# Nanobody designs against ribosome maturation factor RimP

Target, ribosome maturation factor RimP from Synechococcales: MAHPPLEPIEALASATAQSLGFLMESVVLHSHRAPQALIVAVRKGDGSDVNLDDCASFSQAFGEALETGELLTGAYVLEITSPGLGDVLQQDRDFRSFRGFPVCVRQRDAKGGEIQREGTLLGRDADAVELNLRGRIQRIPRSDVLEVRLTSPSA

Starting nanobody, numbered sequentially along the chain: EVQLQASGGGFVQPGGSLRLSCAASGYILSRFGTGWFRQAPGKEREFVSAIGSGSSSLTYYADSVKGRFTISRDNSKNTVYLQMNSLRAEDTATYYCAPLLFGFGGIIAIFSNYWGQGTQVTVSS

Modelled complex:
Amino acid sequence: MAHPPLEPIEALASATAQSLGFLMESVVLHSHRAPQALIVAVRKGDGSDVNLDDCASFSQAFGEALETGELLTGAYVLEITSPGLGDVLQQDRDFRSFRGFPVCVRQRDAKGGEIQREGTLLGRDADAVELNLRGRIQRIPRSDVLEVRLTSPSA
Amino acid sequence: EVQLQASGGGFVQPGGSLRLSCAASGYILSRFGTGWFRQAPGKEREFVSAIGSGSSSLTYYADSVKGRFTISRDNSKNTVYLQMNSLRAEDTATYYCAPLLFGFGGIIAIFSNYWGQGTQVTVSS
Repeated sequence: MAHPPLEPIEALASATAQSLGFLMESVVLHSHRAPQALIVAVRKGDGSDVNLDDCASFSQAFGEALETGELLTGAYVLEITSPGLGDVLQQDRDFRSFRGFPVCVRQRDAKGGEIQREGTLLGRDADAVELNLRGRIQRIPRSDVLEVRLTSPSA
Repeated sequence: EVQLQASGGGFVQPGGSLRLSCAASGYILSRFGTGWFRQAPGKEREFVSAIGSGSSSLTYYADSVKGRFTISRDNSKNTVYLQMNSLRAEDTATYYCAPLLFGFGGIIAIFSNYWGQGTQVTVSS
């Protein structure tokens, strides 16, 4: 079985997303699976995750377009997802659940720019995110925190 | 925003049985079907089974589980079940449930952002 070029599928996903007010982040085709898996990541224009009704609208429009254009042959599963949130800590539960994990904190510096700090997450309270930075405890005020993201340990 | 919660996993010997449960809101189950996935350590997630929304009786099974697993729904309890019989070592995985739609031409559109922590099934010889 010949693999279809991914570029037409990506273009169709991007056009479909744009027509519904979404942004297409990525398309991955796992053509060796049985059934094949076509994985499309979308987000809202503001960068937030799409909700379940948004996913349904996108999947219906994109699925119809895929079938009309005959861009894939054979059986496949269409998977709709939203990128990024599996590794971004937002709720208090996230900061409790990932205590002891390596994280990267993006924070505002005194001059209005951004800096990043990597360390082991100790938690978050009402006032600050707390990290262990090479044996030193650092507290980063919540008002300065832009994002906290899980990281992989360096090899 | 509401995640589907899988439960009912455990340790079982080969040939044994387990029933997994997927609890969701009535809103989710009336509008969306439910799919089961599994993921073993170090492997990519694998589709297992699906059932249609609301009163739909449409079901789908991966070839690896046909004849051994049965998916069903109890609308009065807002729960989807996966009855797993004749379990084998290769069924060992974390099992997740997620909302889905059956699409044009039999395509299953799956919405993976909505699954919870999953439930561990371990089949040990």

All structures and changes in binding described here were predicted, and none was measured.

Candidate 1. With Arg31 to Asn, Ile107 to Pro and Ala109 to Gly, predicted binding trailed that of the template, the best design so far (here the starting nanobody). In the template, Arg31 in CDR1 formed a salt bridge with target Asp53. In CDR3, Ile107 lay against target Glu67 and Tyr76, and Ala109 grazed target Ser59 and Leu78. The candidate could not be placed reliably on the target. The lost charge or a disturbed CDR3 backbone may have been responsible.

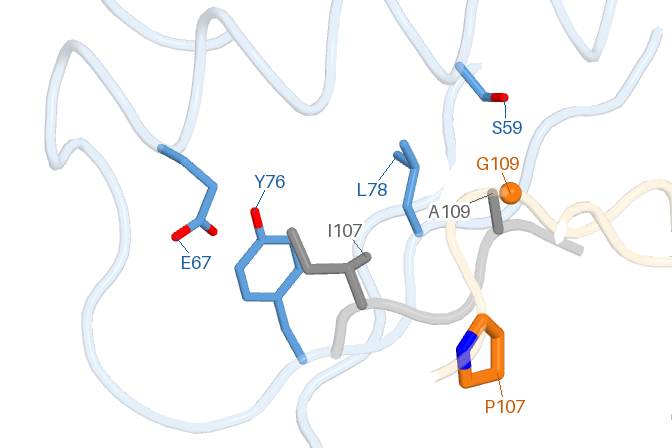
Ile107 to Pro and Ala109 to Gly, overlaid on the template's pose near target Ser59, Glu67, Tyr76 and Leu78, with old side chains gray, new ones orange and target residues blue. Throughout, dashed lines are the polar contacts of just the one model drawn; some don't hold up in repeat predictions, and the text doesn't count them.

Candidate 2. Benchmarked against the template, the variant with Arg31 to Lys and Ile110 to Val ranked about equally for predicted binding. Lysine preserved the salt bridge to target Asp53. Valine gave up packing on target Val77 but kept the backbone hydrogen bonds to target Leu78 and Ile80, suggesting that this strand pairing mattered more than side-chain length. The template was retained.

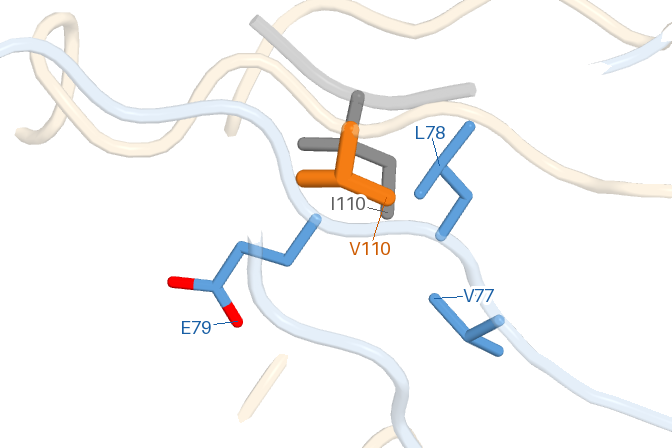
Ile110 to Val, with target Val77, Leu78 and Glu79.

Candidate 3. For Ile108 to Thr, Ser112 to Glu and Tyr114 to Leu, all in CDR3, the prediction was impaired binding. Ile108 had paired with the backbone of target Leu78, and Ser112 had hydrogen-bonded to target Glu79 and Ile80. Tyr114 had rested on target Asn51 and Leu52 while bonding to the backbone of Val50 and Leu52. No dependable pose emerged. Charge repulsion from target Glu79 and loss of the tyrosine were both plausible causes.

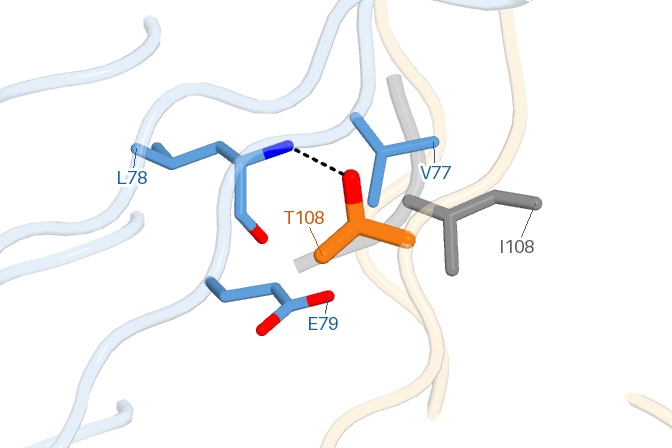
Ile108 to Thr, with target Val77, Leu78 and Glu79.

Candidate 4. With Arg31 to Asn, Phe32 to Tyr and Asn113 to Pro, predicted binding roughly held. The template's Arg31 paired with target Asp53, its Phe32 covered target Leu52 and Ala56, and its Asn113 hydrogen-bonded to target Thr81 and Ser82. The candidate's pose was uncertain, so the tie was weak evidence that these replacements were tolerated, and none was kept.

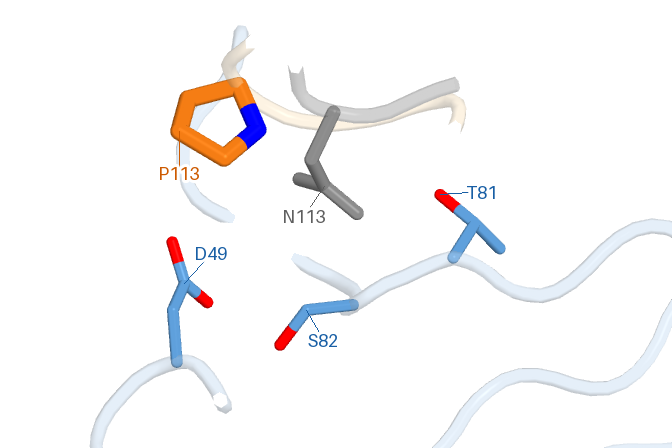
Asn113 to Pro, overlaid on the template's pose near target Asp49, Thr81 and Ser82.

Candidate 5. Predicted binding by the Phe111 to Arg variant fell below that of the template. The CDR3 phenylalanine had sat between a target helix (Leu52, Cys55, Ala56 and Ser59) and target Ile80 on the adjoining strand. Arginine yielded no reliable pose, probably because this largely nonpolar pocket suited a ring much better than a charged group.

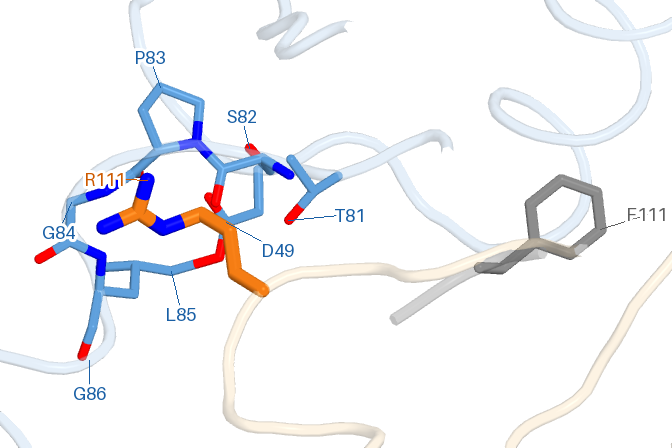
Phe111 to Arg, overlaid on the template's pose, with target Asp49 and the stretch from Thr81 to Gly86.

Candidate 6. Set against the template, the Asn113 to Asp variant ranked higher for predicted binding and became the new template. Aspartate, nearly identical in shape, kept the packing and hydrogen bonds with target Thr81 and Ser82, and binder Leu101 gained a contact with target Gln60. A carboxylate may accept those hydrogen bonds more strongly, but the largely unchanged contacts did not settle the reason.

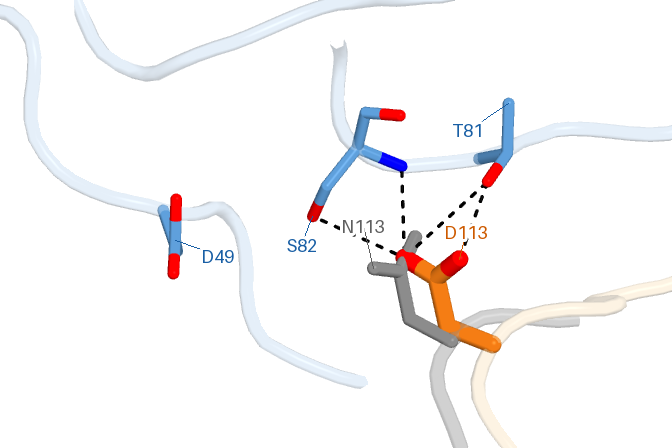
Asn113 to Asp, with target Asp49, Thr81 and Ser82.

Candidate 7. Tyr27 to Phe with Ile107 to Leu was computed to impair binding. Tyr27 in CDR1 had hydrogen-bonded to target Asp53, and phenylalanine lacks the hydroxyl for this. Ile107 had lain against target Gly63, Glu67 and Tyr76, where leucine would offer the same volume with different branching. With no trustworthy pose, the two effects could not be separated.

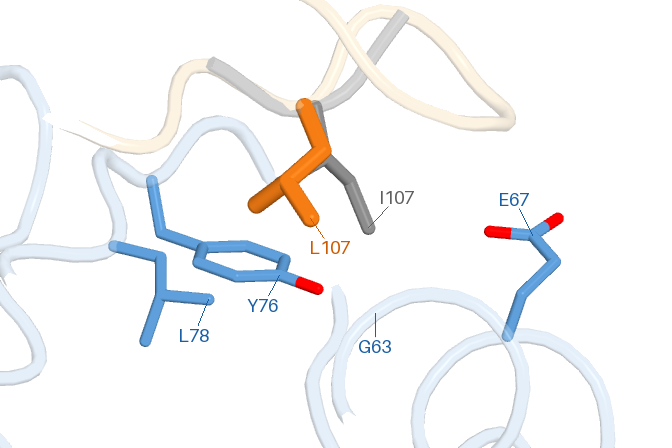
Ile107 to Leu, with target Gly63, Glu67, Tyr76 and Leu78.

Candidate 8. With Leu29 to Phe, Ile108 to Met and Ile110 to Val, predicted binding improved greatly, and all three entered the template. Position 29 in CDR1 made no lasting target contact before or after. Met108 and Val110 kept the strand pairing, although Val110 no longer touched target Glu79. Binder Val2 and Tyr27 gained packing on target Leu52, while the Arg31 salt bridge and the Leu101 contact with target Gln60 disappeared. Better burial of Leu52 may have outweighed those losses, but no single replacement could be credited.

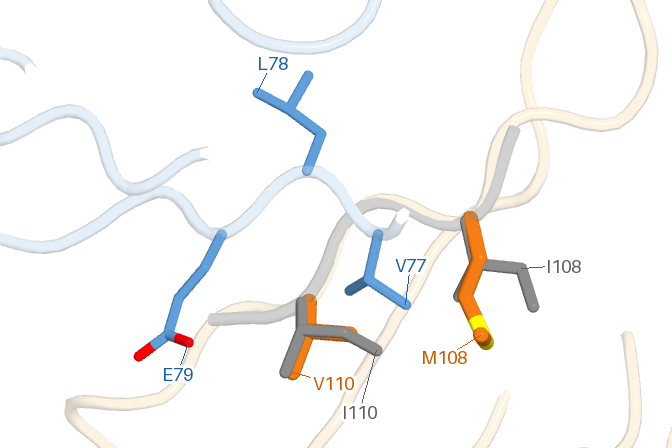
Ile108 to Met and Ile110 to Val, with target Val77, Leu78 and Glu79.

Candidate 9. Predicted binding by the variant with Thr34 to Val and Ile107 to Leu surpassed that of the template, and both were carried forward. Neither residue at binder position 34 touched the target steadily. Leu107 kept target Glu67 and Tyr76 and added Gly63 and Leu78, apparently filling the space between helix and strand more fully. Framework Phe47 also gained a backbone hydrogen bond with target Ala34. Leucine had been present in candidate 7 too, so that result probably reflected Phe27 or the earlier template.

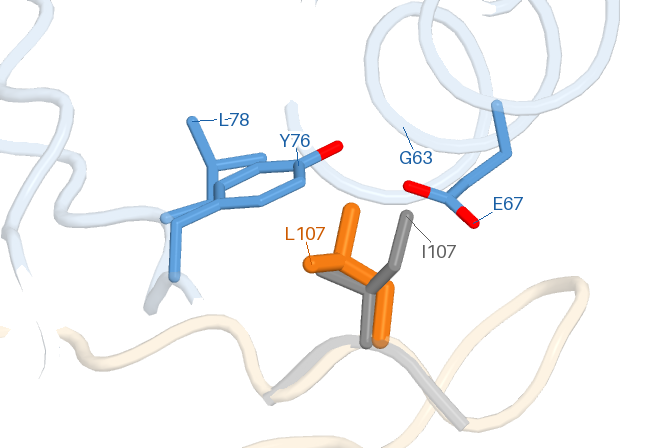
Ile107 to Leu, with target Gly63, Glu67, Tyr76 and Leu78.

Candidate 10. Compared with the template, the variant with Tyr27 to Val and Phe32 to Gly ranked far lower for predicted binding. Both CDR1 rings had packed against target Leu52, and Phe32 had also reached target Ala56. No convincing pose was found. The much smaller residues probably left this nonpolar patch uncovered.

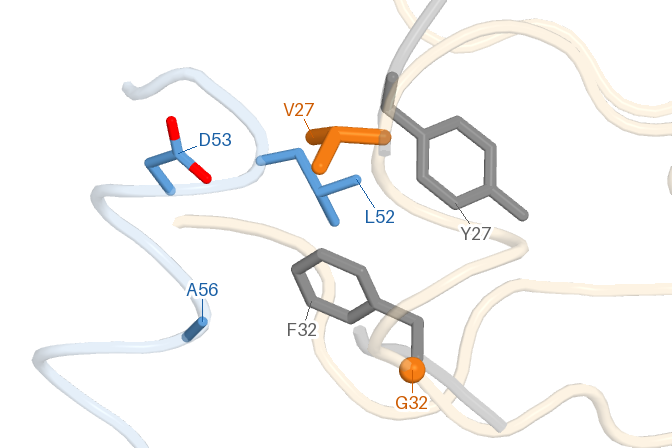
Tyr27 to Val and Phe32 to Gly, overlaid on the template's pose near target Leu52, Asp53 and Ala56.

Candidate 11. The prediction for Pro99 to Asn with Tyr114 to Asn was severely impaired binding. Both CDR3 residues had pressed on target Leu52, and Tyr114 had also hydrogen-bonded to its backbone. The candidate's placement was unreliable. Small polar amides were probably poor partners for the leucine, and losing proline may also have loosened the loop.

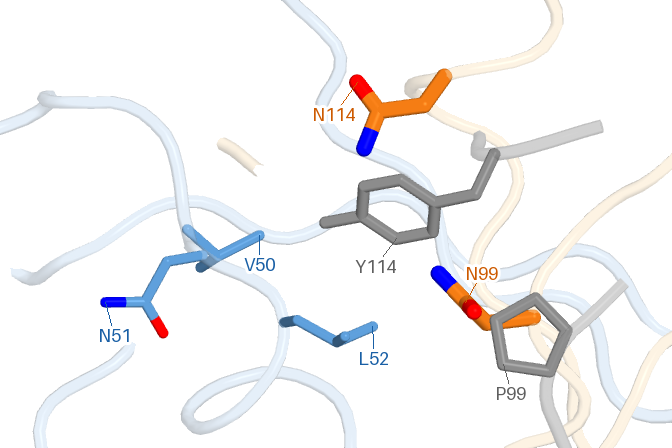
Pro99 to Asn and Tyr114 to Asn, with target Val50, Asn51 and Leu52.

Candidate 12. With Tyr27 to Leu, predicted binding worsened. Tyrosine had packed on target Leu52, whereas leucine made no persistent contact, suggesting that a nonpolar side chain was not enough without the ring's reach. Elsewhere, binder Leu107 lost target Gly63 and Glu67, and Phe47 lost its bond to target Ala34. New contacts from binder Phe47, Tyr60 and Gly106, to target Val77, Pro35 and Tyr76 respectively, evidently did not compensate.

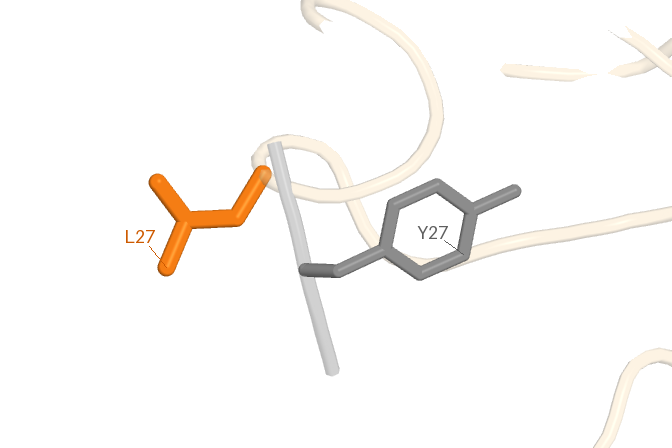
Tyr27 to Leu, with the template overlaid on the candidate's pose and no target residue near enough to draw.

Candidate 13. With Phe32 to Pro, Asp113 to Val and Tyr114 to Ala, predicted binding fell far behind that of the template. The replacements removed two rings from around target Leu52, along with the carboxylate that had hydrogen-bonded to target Thr81 and Ser82. The pose was uncertain, and any of these losses could have contributed.

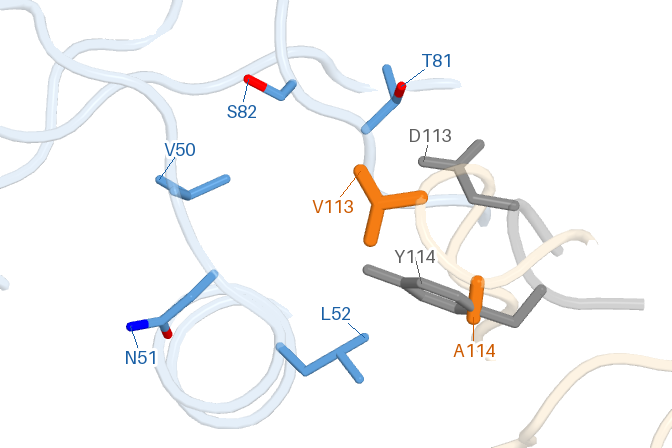
Asp113 to Val and Tyr114 to Ala, with target Val50, Asn51, Leu52, Thr81 and Ser82.

Candidate 14. Benchmarked against the template, the variant with Phe32 to Tyr and Ser112 to Thr ranked higher for predicted binding, and both were kept. Tyr32 still covered target Leu52 and Ala56 and added a hydrogen bond to Asp53. Thr112, a residue well suited to strands, stayed against target Glu79 but exchanged the hydrogen bond to it for backbone pairing with target Ile80. Binder Phe47 traded its bond to target Ala34 for packing on Val77, while Leu107 and Val110 lost their packing on target Leu78 and Val77 respectively. Either new hydrogen bond could have contributed to the gain.

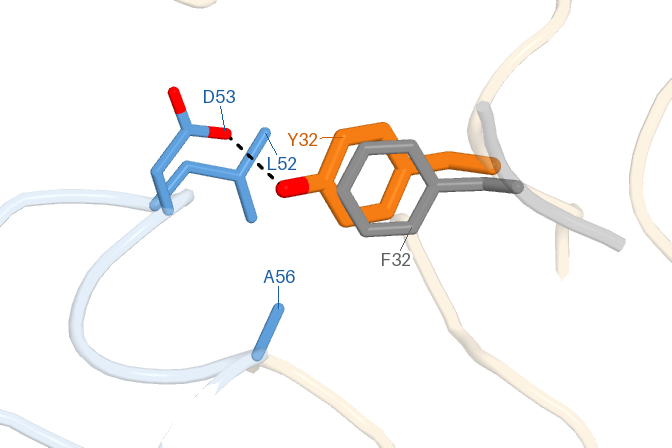
Phe32 to Tyr, with target Leu52, Asp53 and Ala56.

Candidate 15. Phe111 to Leu with Tyr114 to Trp was computed to impair binding sharply, and no reliable pose was obtained. Leucine may have underfilled the pocket between the target helix and Ile80. Tryptophan may have been too bulky beside target Leu52, and it lacks the hydroxyl that probably made the bond to that residue's backbone.

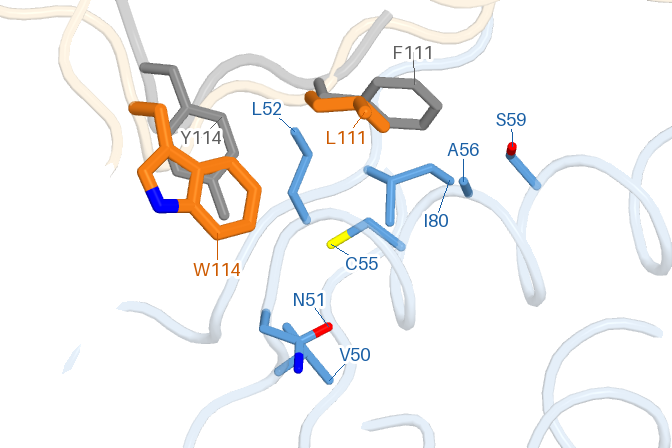
Phe111 to Leu and Tyr114 to Trp, with target Val50, Asn51, Leu52, Cys55, Ala56, Ser59 and Ile80.

Candidate 16. With Arg31 to Leu, predicted binding worsened. Neither residue held a steady target contact. The pose shifted, and binder Leu107 and Val110 regained packing on target Leu78 and Val77, so the contacts did not explain the decline. A positive charge near this acidic surface may have helped even without a salt bridge.

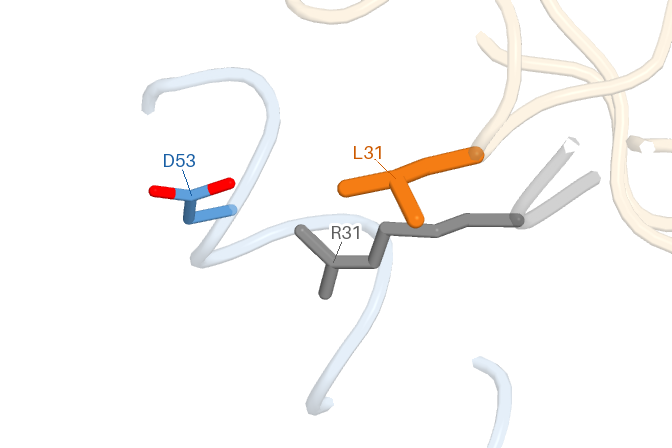
Arg31 to Leu, with target Asp53.

The best design overall was candidate 14, which had a confidently modelled interface and far better predicted binding than the starting nanobody. It carried Phe29, Tyr32, Val34, Leu107, Met108, Val110, Thr112 and Asp113.

Final sequence: EVQLQASGGGFVQPGGSLRLSCAASGYIFSRYGVGWFRQAPGKEREFVSAIGSGSSSLTYYADSVKGRFTISRDNSKNTVYLQMNSLRAEDTATYYCAPLLFGFGGLMAVFTDYWGQGTQVTVSS

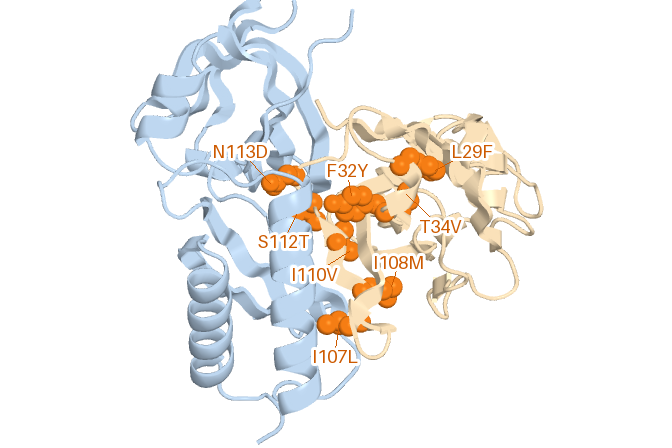
The whole final complex, with the target pale blue, the binder pale orange and side chains that differ from the start as orange spheres.

The predictions favored a binder whose CDR3 paired with the target strand at Leu78 and Ile80, through the backbone of Met108, Val110 and Thr112. On one side of this segment, Leu107 lay against target Gly63, Glu67 and Tyr76. On the other, Asp113 hydrogen-bonded to target Thr81 and Ser82 and was preferred to asparagine. Between them, the pocket bounded by the target helix and Ile80 appeared to need the ring of Phe111.

The predictions also favored enclosing target Leu52 with binder Val2, Pro99 and tyrosines at 27, 32 and 114, with Tyr32 also bonding to target Asp53. Framework Glu44 and Arg45 formed salt bridges with target Arg33 and Glu79 throughout the starting and final models, though neither was varied.

The clearest things to avoid, each tested alone, were arginine at binder position 111 and leucine at 27 or 31. Combined replacements also argued against stripping the rings from around target Leu52 and against any exchange of Tyr114, since every candidate that altered it was predicted to bind worse.